Student: The target is the bacterial iron-sulfur cluster assembly protein CyaY: MNSHALDDSRYHTLADATFARIEQRLDDADLDFEVSGGVLTIEMDDGSKIILNRQPPVHEIWLAAKSGGFHFAWDGERWFSKRESASLDELLHRCIRLQGGPELGAP

The starting binder is a nanobody: QVQLQESGGGTVQPGGSLKLSCSAAPELFSRLRQMGWFRQAPGQEREFVAGILLVVGAIYYADSVKGRFTISRDNAMNAVYLQMNSVKAEDTAVYYCAAGLRFGYVEEEEYYDYWGQGTQVTVSS

Structure prediction before any mutation:
């Protein structure tokens, strides 16, 4: 996917749908989270945090966790990190598990 | 206006230790998402040394300093530190503190919005 195919309107539609879906997965797993200003903050039981936020200028979603910071771009099917060779859903699940969280349901 | 202030540089013998500090104004520190240390030796490009994703606590080191340097954070002092142990001649450089308002790749300079003036570290016998 090149950046010319993903304009601002399309980006926001995809990002909004993605955040809504992730919020439902977190709810289903009984994880606490807050949403403010396009930023989703997951509150882990041990007091640590995991943060997802939108990055509209580059049409990305960013994930920050104790294990690292990760950037994802839309590849036509999913939000994917070439640097990590993994999707947003895969890395989010991994970060939650590493910080003592539960299994998440299927994306 | 100075937003980041480094301190702690100086001369140290090979095998010795030195601790660098980087403090930010309180109103800036609360907004920061990452901080890092970079260094530049004479005739070389500036290179990443260590970084931390604030709030979440992820820590990164350049391979050349792993096991010898430790980055840490002091929220009460609005500061990060670089503890340099077992220093070598190749650690001689000007050390720069950098801070970013957003999470990025800590080893890449483009993700930092503020830079200190630099502090000289010289390793000599």
């Amino acid at each position: 996917m090149n950046s010319h195919a993903l304009d601002d309107s399309r980006y926001h539609t995809l990002a909004d749908a993605t955040f809504a879906r992730i919020e439902q997965r977190l709810d289903d797993a009984d994880l606490d989270f807050e949403v403010s200003g396009g930023v989703l903050t997951i509150e882990m039981d041990d007091g640590s945090k995991i943060i997802l936020n939108r990055q509209p200028p580059v049409h990305e979603i960013w994930l920050a966790a104790k294990s690292g910071g990760f950037h994802f771009a839309w590849d036509g099917e999913r939000w994917f990190s070439k640097r990590e060779s993994a999707s947003l859903d895969e890395l989010l699940h991994r970060c939650i598990r590493l910080q003592g969280g539960p299994e998440l349901g299927a994306p | 206006q100075v937003q980041l202030q480094e301190s702690g540089g100086g001369t140290v013998q090979p095998g010795g230790s030195l601790k660098l500090s980087c403090s930010a104004a309180p109103e800036l520190f609360s907004r920061l998402r990452q901080m890092g240390w970079f260094r530049q030796a004479p005739g070389q490009e500036r290179e990443f040394v260590a970084g931390i994703l604030l709030v979440v606590g992820a820590i990164y080191y350049a391979d050349s300093v792993k096991g010898r340097f430790t980055i840490s954070r002091d929220n009460a002092m609005n500061a990060v530190y670089l503890q340099m142990n077992s220093v070598k001649a190749e650690d001689t450089a000007v050390y720069y503190c950098a801070a970013g308002l957003r999470f990025g790749y800590v080893e890449e300079e483009e993700y930092y919005d503020y830079w200190g003036q630099g502090t000289q570290v010289t390793v000599s016998s």

How does it sit on the target?

Tutor: All structures and binding effects here are computational predictions, not experimental measurements. Numbering runs sequentially along each chain, without an antibody scheme.

In the binder's CDR2 loop, Val56 rests against the target's Ile51, Ala64 and Ala65, while Leu53, Ala58 and Tyr60 gather around target Gly68. In CDR3, Phe103 covers target Ile51 and Ala64, Tyr111 meets target Trp62 and His71, and Tyr105 meets target His71 and Arg83. Binder Glu107 and Glu108 form salt bridges with that arginine. Each trial is compared with the best design so far, the parent sequence.

Student: Is the binder predicted to bind more tightly with arginine in place of Gly104?

Tutor: No; predicted binding is far weaker. This CDR3 glycine only grazes target Trp62 and His71, and with arginine the binder cannot be placed reliably. A long, charged side chain may be hard to accommodate there.

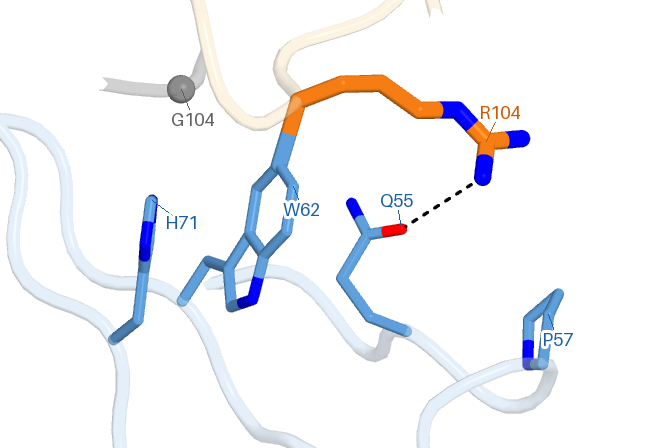
Arginine (orange) in place of binder Gly104 (gray), with target Gln55, Pro57, Trp62 and His71 in blue. These views use one predicted model apiece and draw its polar contacts as dashes; only those that persist from model to model count as bonds in the text.

Student: Does the variant with asparagine in place of Arg102 lose predicted affinity?

Tutor: No, it gains predicted affinity and becomes the parent sequence. In CDR3, arginine merely brushes target Gln55 and Trp62, whereas asparagine hydrogen-bonds to Gln55 and rests against Trp62. The short amide seems better matched to the distance across this gap.

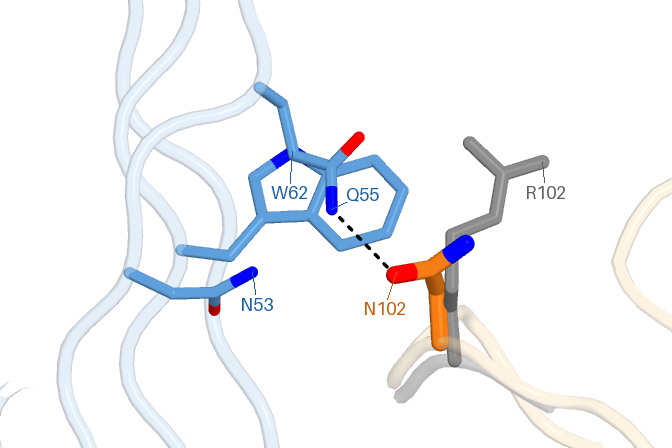
Asparagine in place of binder Arg102, with target Asn53, Gln55 and Trp62.

Student: Should I prioritize phenylalanine in place of Ala58 when choosing binders to make?

Tutor: No, deprioritize it on this parent sequence; predicted binding falls sharply. The CDR2 alanine lies against target Gly68, and the variant has no dependable bound arrangement. The ring may not fit these particular surroundings.

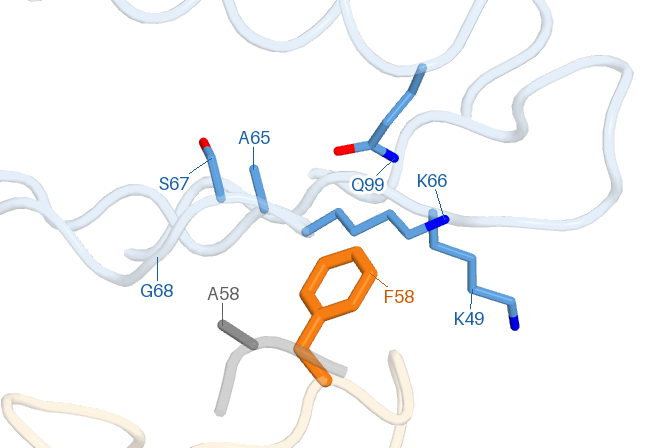
Phenylalanine in place of binder Ala58, with target Lys49, Ala65, Lys66, Ser67, Gly68 and Gln99.

Student: With Asn102 now present, does arginine in place of Gly104 compromise predicted binding?

Tutor: Yes, predicted binding is weaker. Where glycine hardly reaches target Trp62 and His71, arginine presses against both and hydrogen-bonds to His71. However, binder Tyr111 loses its contact with Trp62, so the new interactions may come at a neighbor's expense.

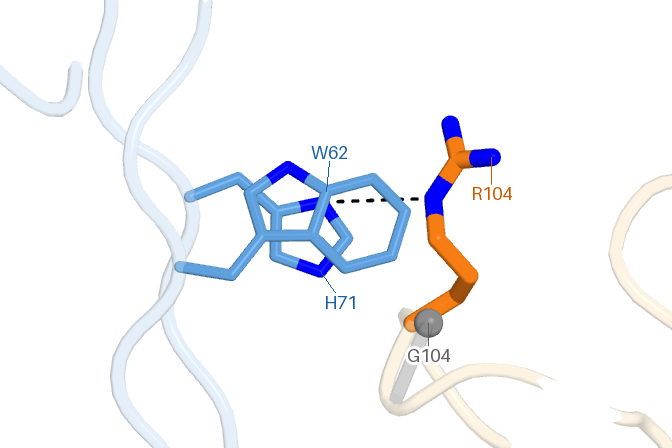
Arginine in place of binder Gly104, with target Trp62 and His71.

Student: What would you expect with aspartate in place of Tyr60?

Tutor: Expect stronger binding, probably, so Asp60 joins Asn102 in the parent sequence. The contacts don't explain this: the CDR2 tyrosine hydrogen-bonds to the backbone of target Gly69, while aspartate has no lasting target contact. Its negative charge might suit a site bearing Lys49, Lys66 and Arg83 from a distance.

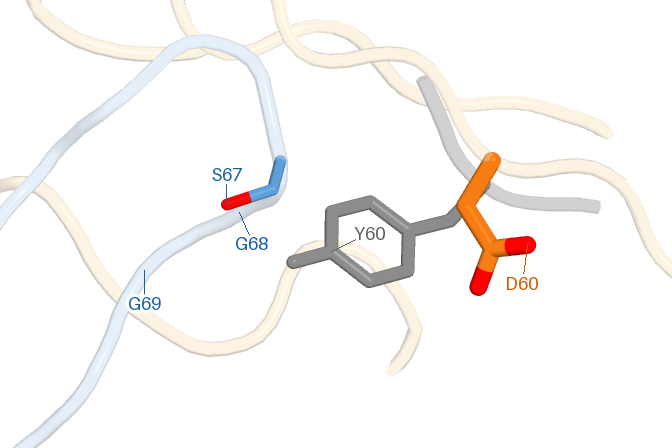
Aspartate in place of binder Tyr60, with target Ser67, Gly68 and Gly69.

Student: Tell me whether glutamate in place of Ala58 affects binding.

Tutor: It seems to: computed binding weakens greatly. Alanine sits against target Lys66 and Gly68, but glutamate leaves the binder's placement uncertain. A nearby lysine is evidently no guarantee that an acid will help.

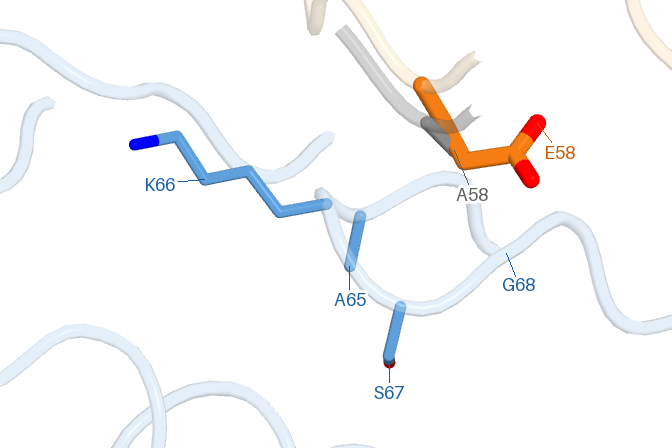
Glutamate in place of binder Ala58, with target Ala65, Lys66, Ser67 and Gly68.

Student: Does proline in place of Ala58 give tighter predicted binding?

Tutor: No; predicted binding is much weaker. Proline keeps alanine's contacts with target Lys66 and Gly68 and adds Ala65 and Ser67, but binder Val55 loses touch with target Ile51. Proline restricts the backbone and may bend CDR2 unfavorably.

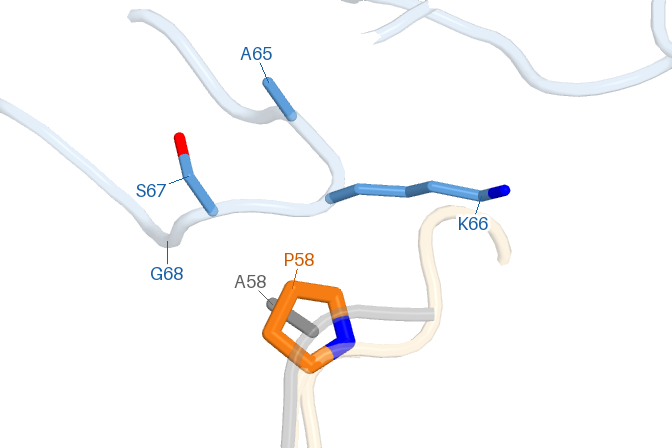
Proline in place of binder Ala58, with target Ala65, Lys66, Ser67 and Gly68.

Student: Does the variant with glutamine in place of Leu53 lose modelled affinity?

Tutor: Yes, modelled affinity drops. This CDR2 leucine lies on target Gly68, whereas glutamine only skims Ala64, Gly68 and Gly69. Binder Tyr105 gains contact with target Gly69 and Phe70, and binder Tyr111 hydrogen-bonds to target His71, but these apparently do not compensate. A nonpolar side chain may cover the flat glycine surface better.

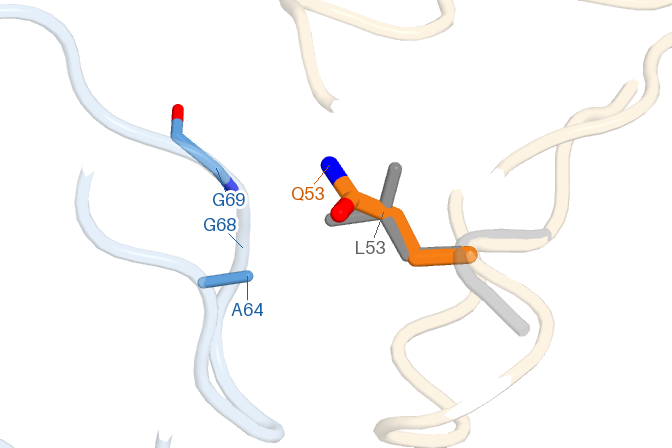
Glutamine in place of binder Leu53, with target Ala64, Gly68 and Gly69.

Student: Should I prioritize arginine in place of Leu53?

Tutor: No, deprioritize it; predicted binding falls steeply. Leucine's fit against target Gly68 gives way to a complex too uncertain to interpret. Together with the glutamine trial, this suggests that position 53 prefers a hydrophobic side chain.

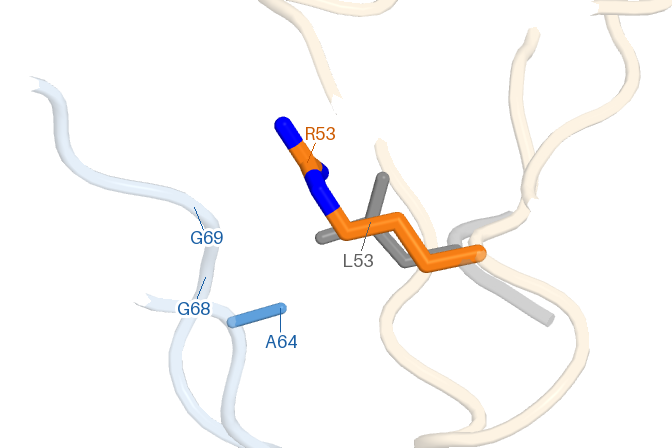
Arginine in place of binder Leu53, with target Ala64, Gly68 and Gly69.

Student: Does methionine in place of Ala58 compromise predicted binding?

Tutor: Yes, the prediction is weaker binding. Both residues touch target Lys66 and Gly68, so the contacts leave the loss unexplained. Holding a flexible side chain still may carry a cost that nothing here repays.

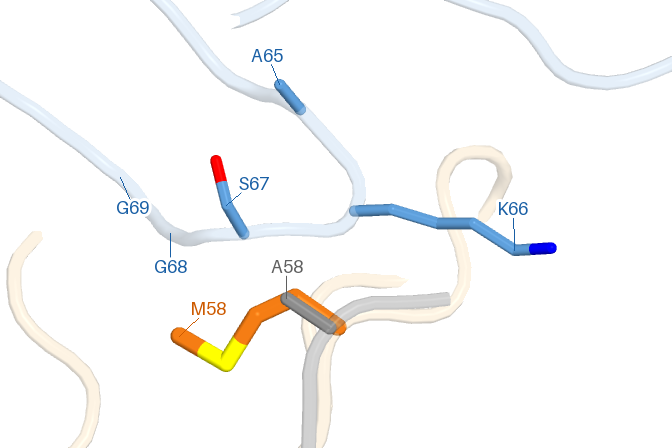
Methionine in place of binder Ala58, with target Ala65, Lys66, Ser67, Gly68 and Gly69.

Student: What would you expect from serine in place of Gly57?

Tutor: Expect weaker binding, likely. The CDR2 glycine just brushes target Lys66, and serine makes no consistent contact. So small a difference explains little, though glycine may allow a backbone shape that serine resists.

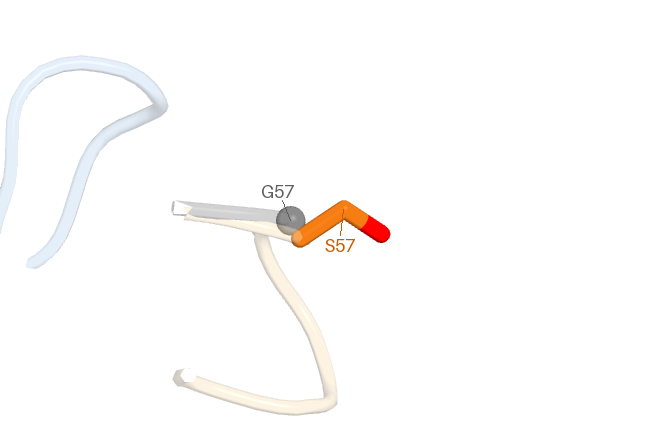
Serine in place of binder Gly57, with no target residue close enough to be drawn.

Student: Tell me whether leucine in place of Phe103 affects binding.

Tutor: It seems to: predicted binding weakens sharply. Both side chains reach from CDR3 to target Ile51 and Ala64, so the partners alone don't account for it. The broad, flat ring plausibly covers this hydrophobic patch more fully than branched leucine.

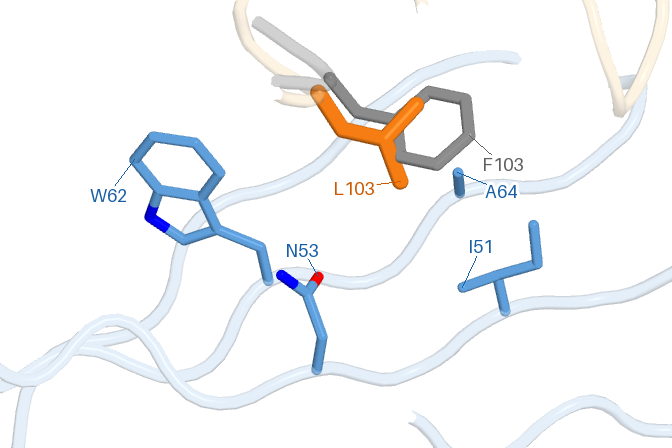
Leucine in place of binder Phe103, with target Ile51, Asn53, Trp62 and Ala64.

Student: Is the variant with leucine in place of Gly104 predicted to bind more tightly?

Tutor: No; its predicted binding is weaker. Glycine scarcely meets target His71, while leucine contacts Trp62, Gly69, Phe70 and His71. Binder Phe103 also gains target Asn53, Trp62 and Leu63. Yet binder Ala58 loses target Gly68, and binder Tyr111 loses target His71. As with arginine, added bulk seems to disturb existing contacts.

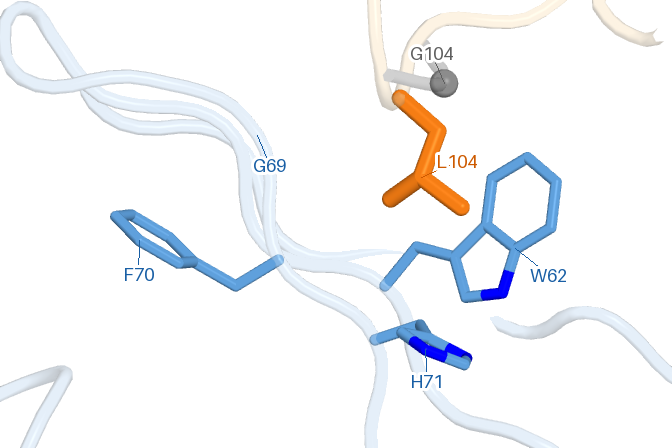
Leucine in place of binder Gly104, with target Trp62, Gly69, Phe70 and His71.

Student: Does glutamine in place of Ala58 cost any computed affinity?

Tutor: Yes, much computed affinity is lost. Glutamine meets target Lys66 and Gly68 just as alanine does, so the contacts offer no explanation. Partly burying an amide without a hydrogen-bond partner is one possible penalty.

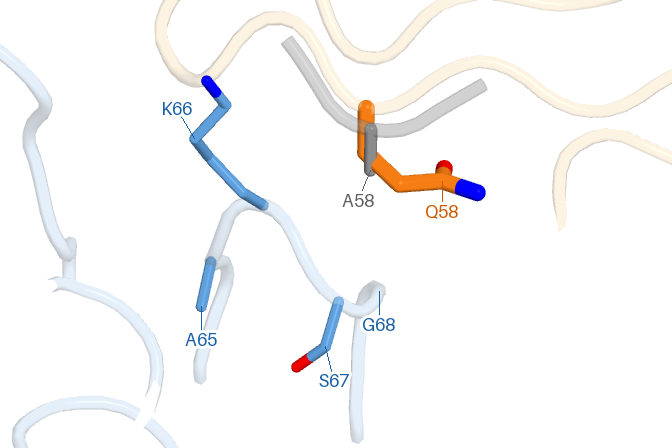
Glutamine in place of binder Ala58, with target Ala65, Lys66, Ser67 and Gly68.

Student: Should I prioritize isoleucine in place of Val55 together with phenylalanine in place of Ala58?

Tutor: Yes, prioritize the pair; predicted binding rises, and both enter the parent sequence. In CDR2, isoleucine keeps valine's contacts with target Lys49 and Ile51, while phenylalanine adds target Ser67 to alanine's Lys66 and Gly68. The larger nonpolar side chains may cover this surface better.

Neither replacement can take the credit alone. Phenylalanine fares very poorly alongside binder Val55 and Tyr60, but here it accompanies Ile55 and Asp60, and either difference could matter.

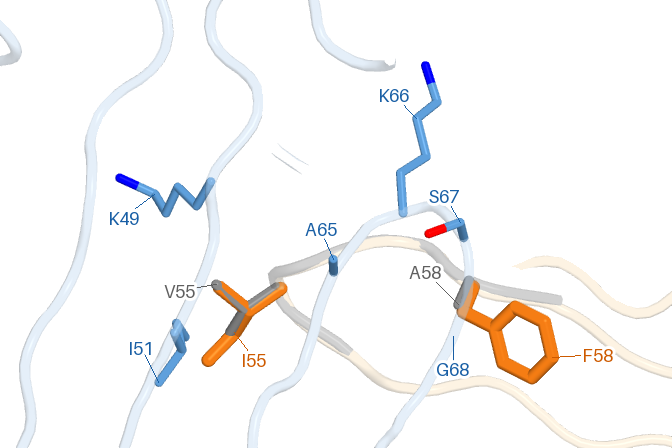
Isoleucine in place of binder Val55 and phenylalanine in place of Ala58, with target Lys49, Ile51, Ala65, Lys66, Ser67 and Gly68.

Student: Does phenylalanine in place of Gly104, with valine in place of Tyr105, compromise predicted binding?

Tutor: Yes, predicted binding suffers severely. Phenylalanine settles against target Trp62 and His71, which glycine only grazes, while valine keeps tyrosine's contact with target Arg83 but loses His71. Binder Tyr111 leaves Trp62 and His71, and the backbone of binder Phe103 loses its hydrogen bond to His71. Crowding at 104 would fit the earlier trials, but the two effects cannot be separated.

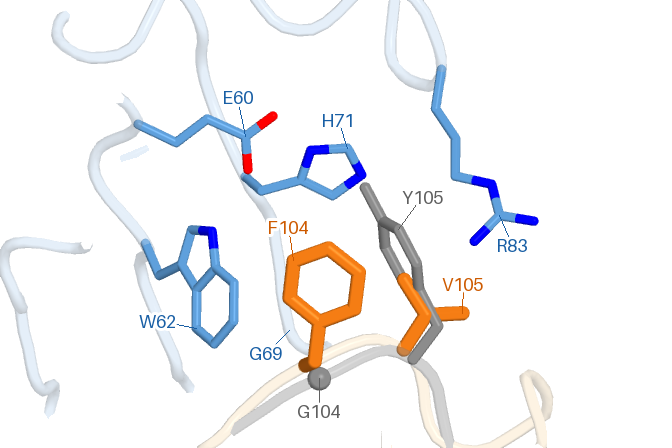
Phenylalanine in place of binder Gly104 and valine in place of Tyr105, with target Glu60, Trp62, Gly69, His71 and Arg83.

Student: What would you expect with arginine in place of Tyr105?

Tutor: Expect weaker binding, likely. Arginine retains tyrosine's contacts with target His71 and Arg83 and adds a hydrogen bond to His71. It also brings positive charge close to Arg83, and that repulsion may outweigh the bond.

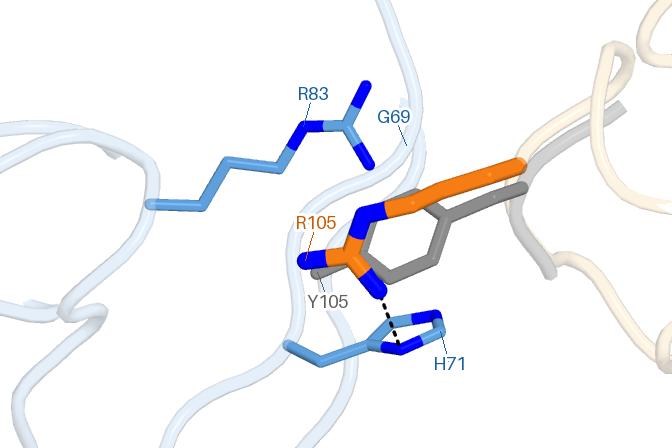
Arginine in place of binder Tyr105, with target Gly69, His71 and Arg83.

Student: Which design comes out best overall?

Tutor: The one carrying Ile55, Phe58, Asp60 and Asn102. It is predicted to bind far better than the starting design, with moderate confidence in the modelled interface.

Its sequence is: QVQLQESGGGTVQPGGSLKLSCSAAPELFSRLRQMGWFRQAPGQEREFVAGILLIVGFIDYADSVKGRFTISRDNAMNAVYLQMNSVKAEDTAVYYCAAGLNFGYVEEEEYYDYWGQGTQVTVSS

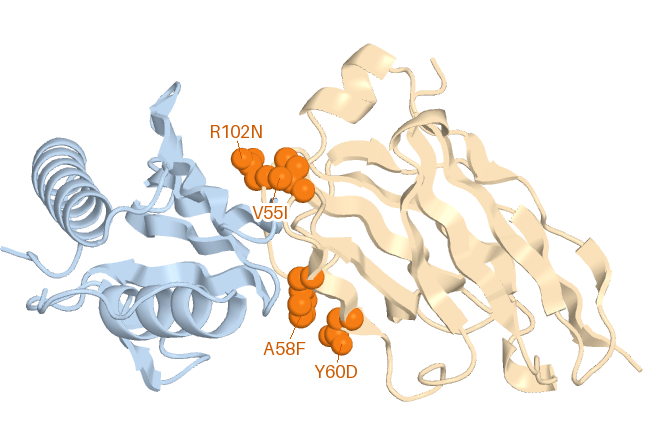
The whole final complex, with the target pale blue, the binder pale orange and the side chains that differ from the start as orange spheres.

Student: What does this target want from a binder?

Tutor: The predictions favor hydrophobic cover around target Ile51 and Ala64, supplied by binder Ile55, Val56 and Phe103, with the ring at 103 much preferred to leucine. Binder Phe58 lies along target Lys66 to Gly68, but is supported only in combination with Ile55 and Asp60. In CDR3, the favored design has a short amide at 102 for target Gln55, tyrosines at 105 and 111 around target His71, and an acid at 107 for target Arg83.

They also favor keeping the binder's glycines at 57 and 104 and its leucine at 53. They argue against bulk at 104, polar or charged replacements at 53, positive charge at 105, and glutamate, glutamine, proline or methionine at 58. Extra contacts that displace existing ones, especially those of binder Tyr111, repeatedly accompany weaker predicted binding.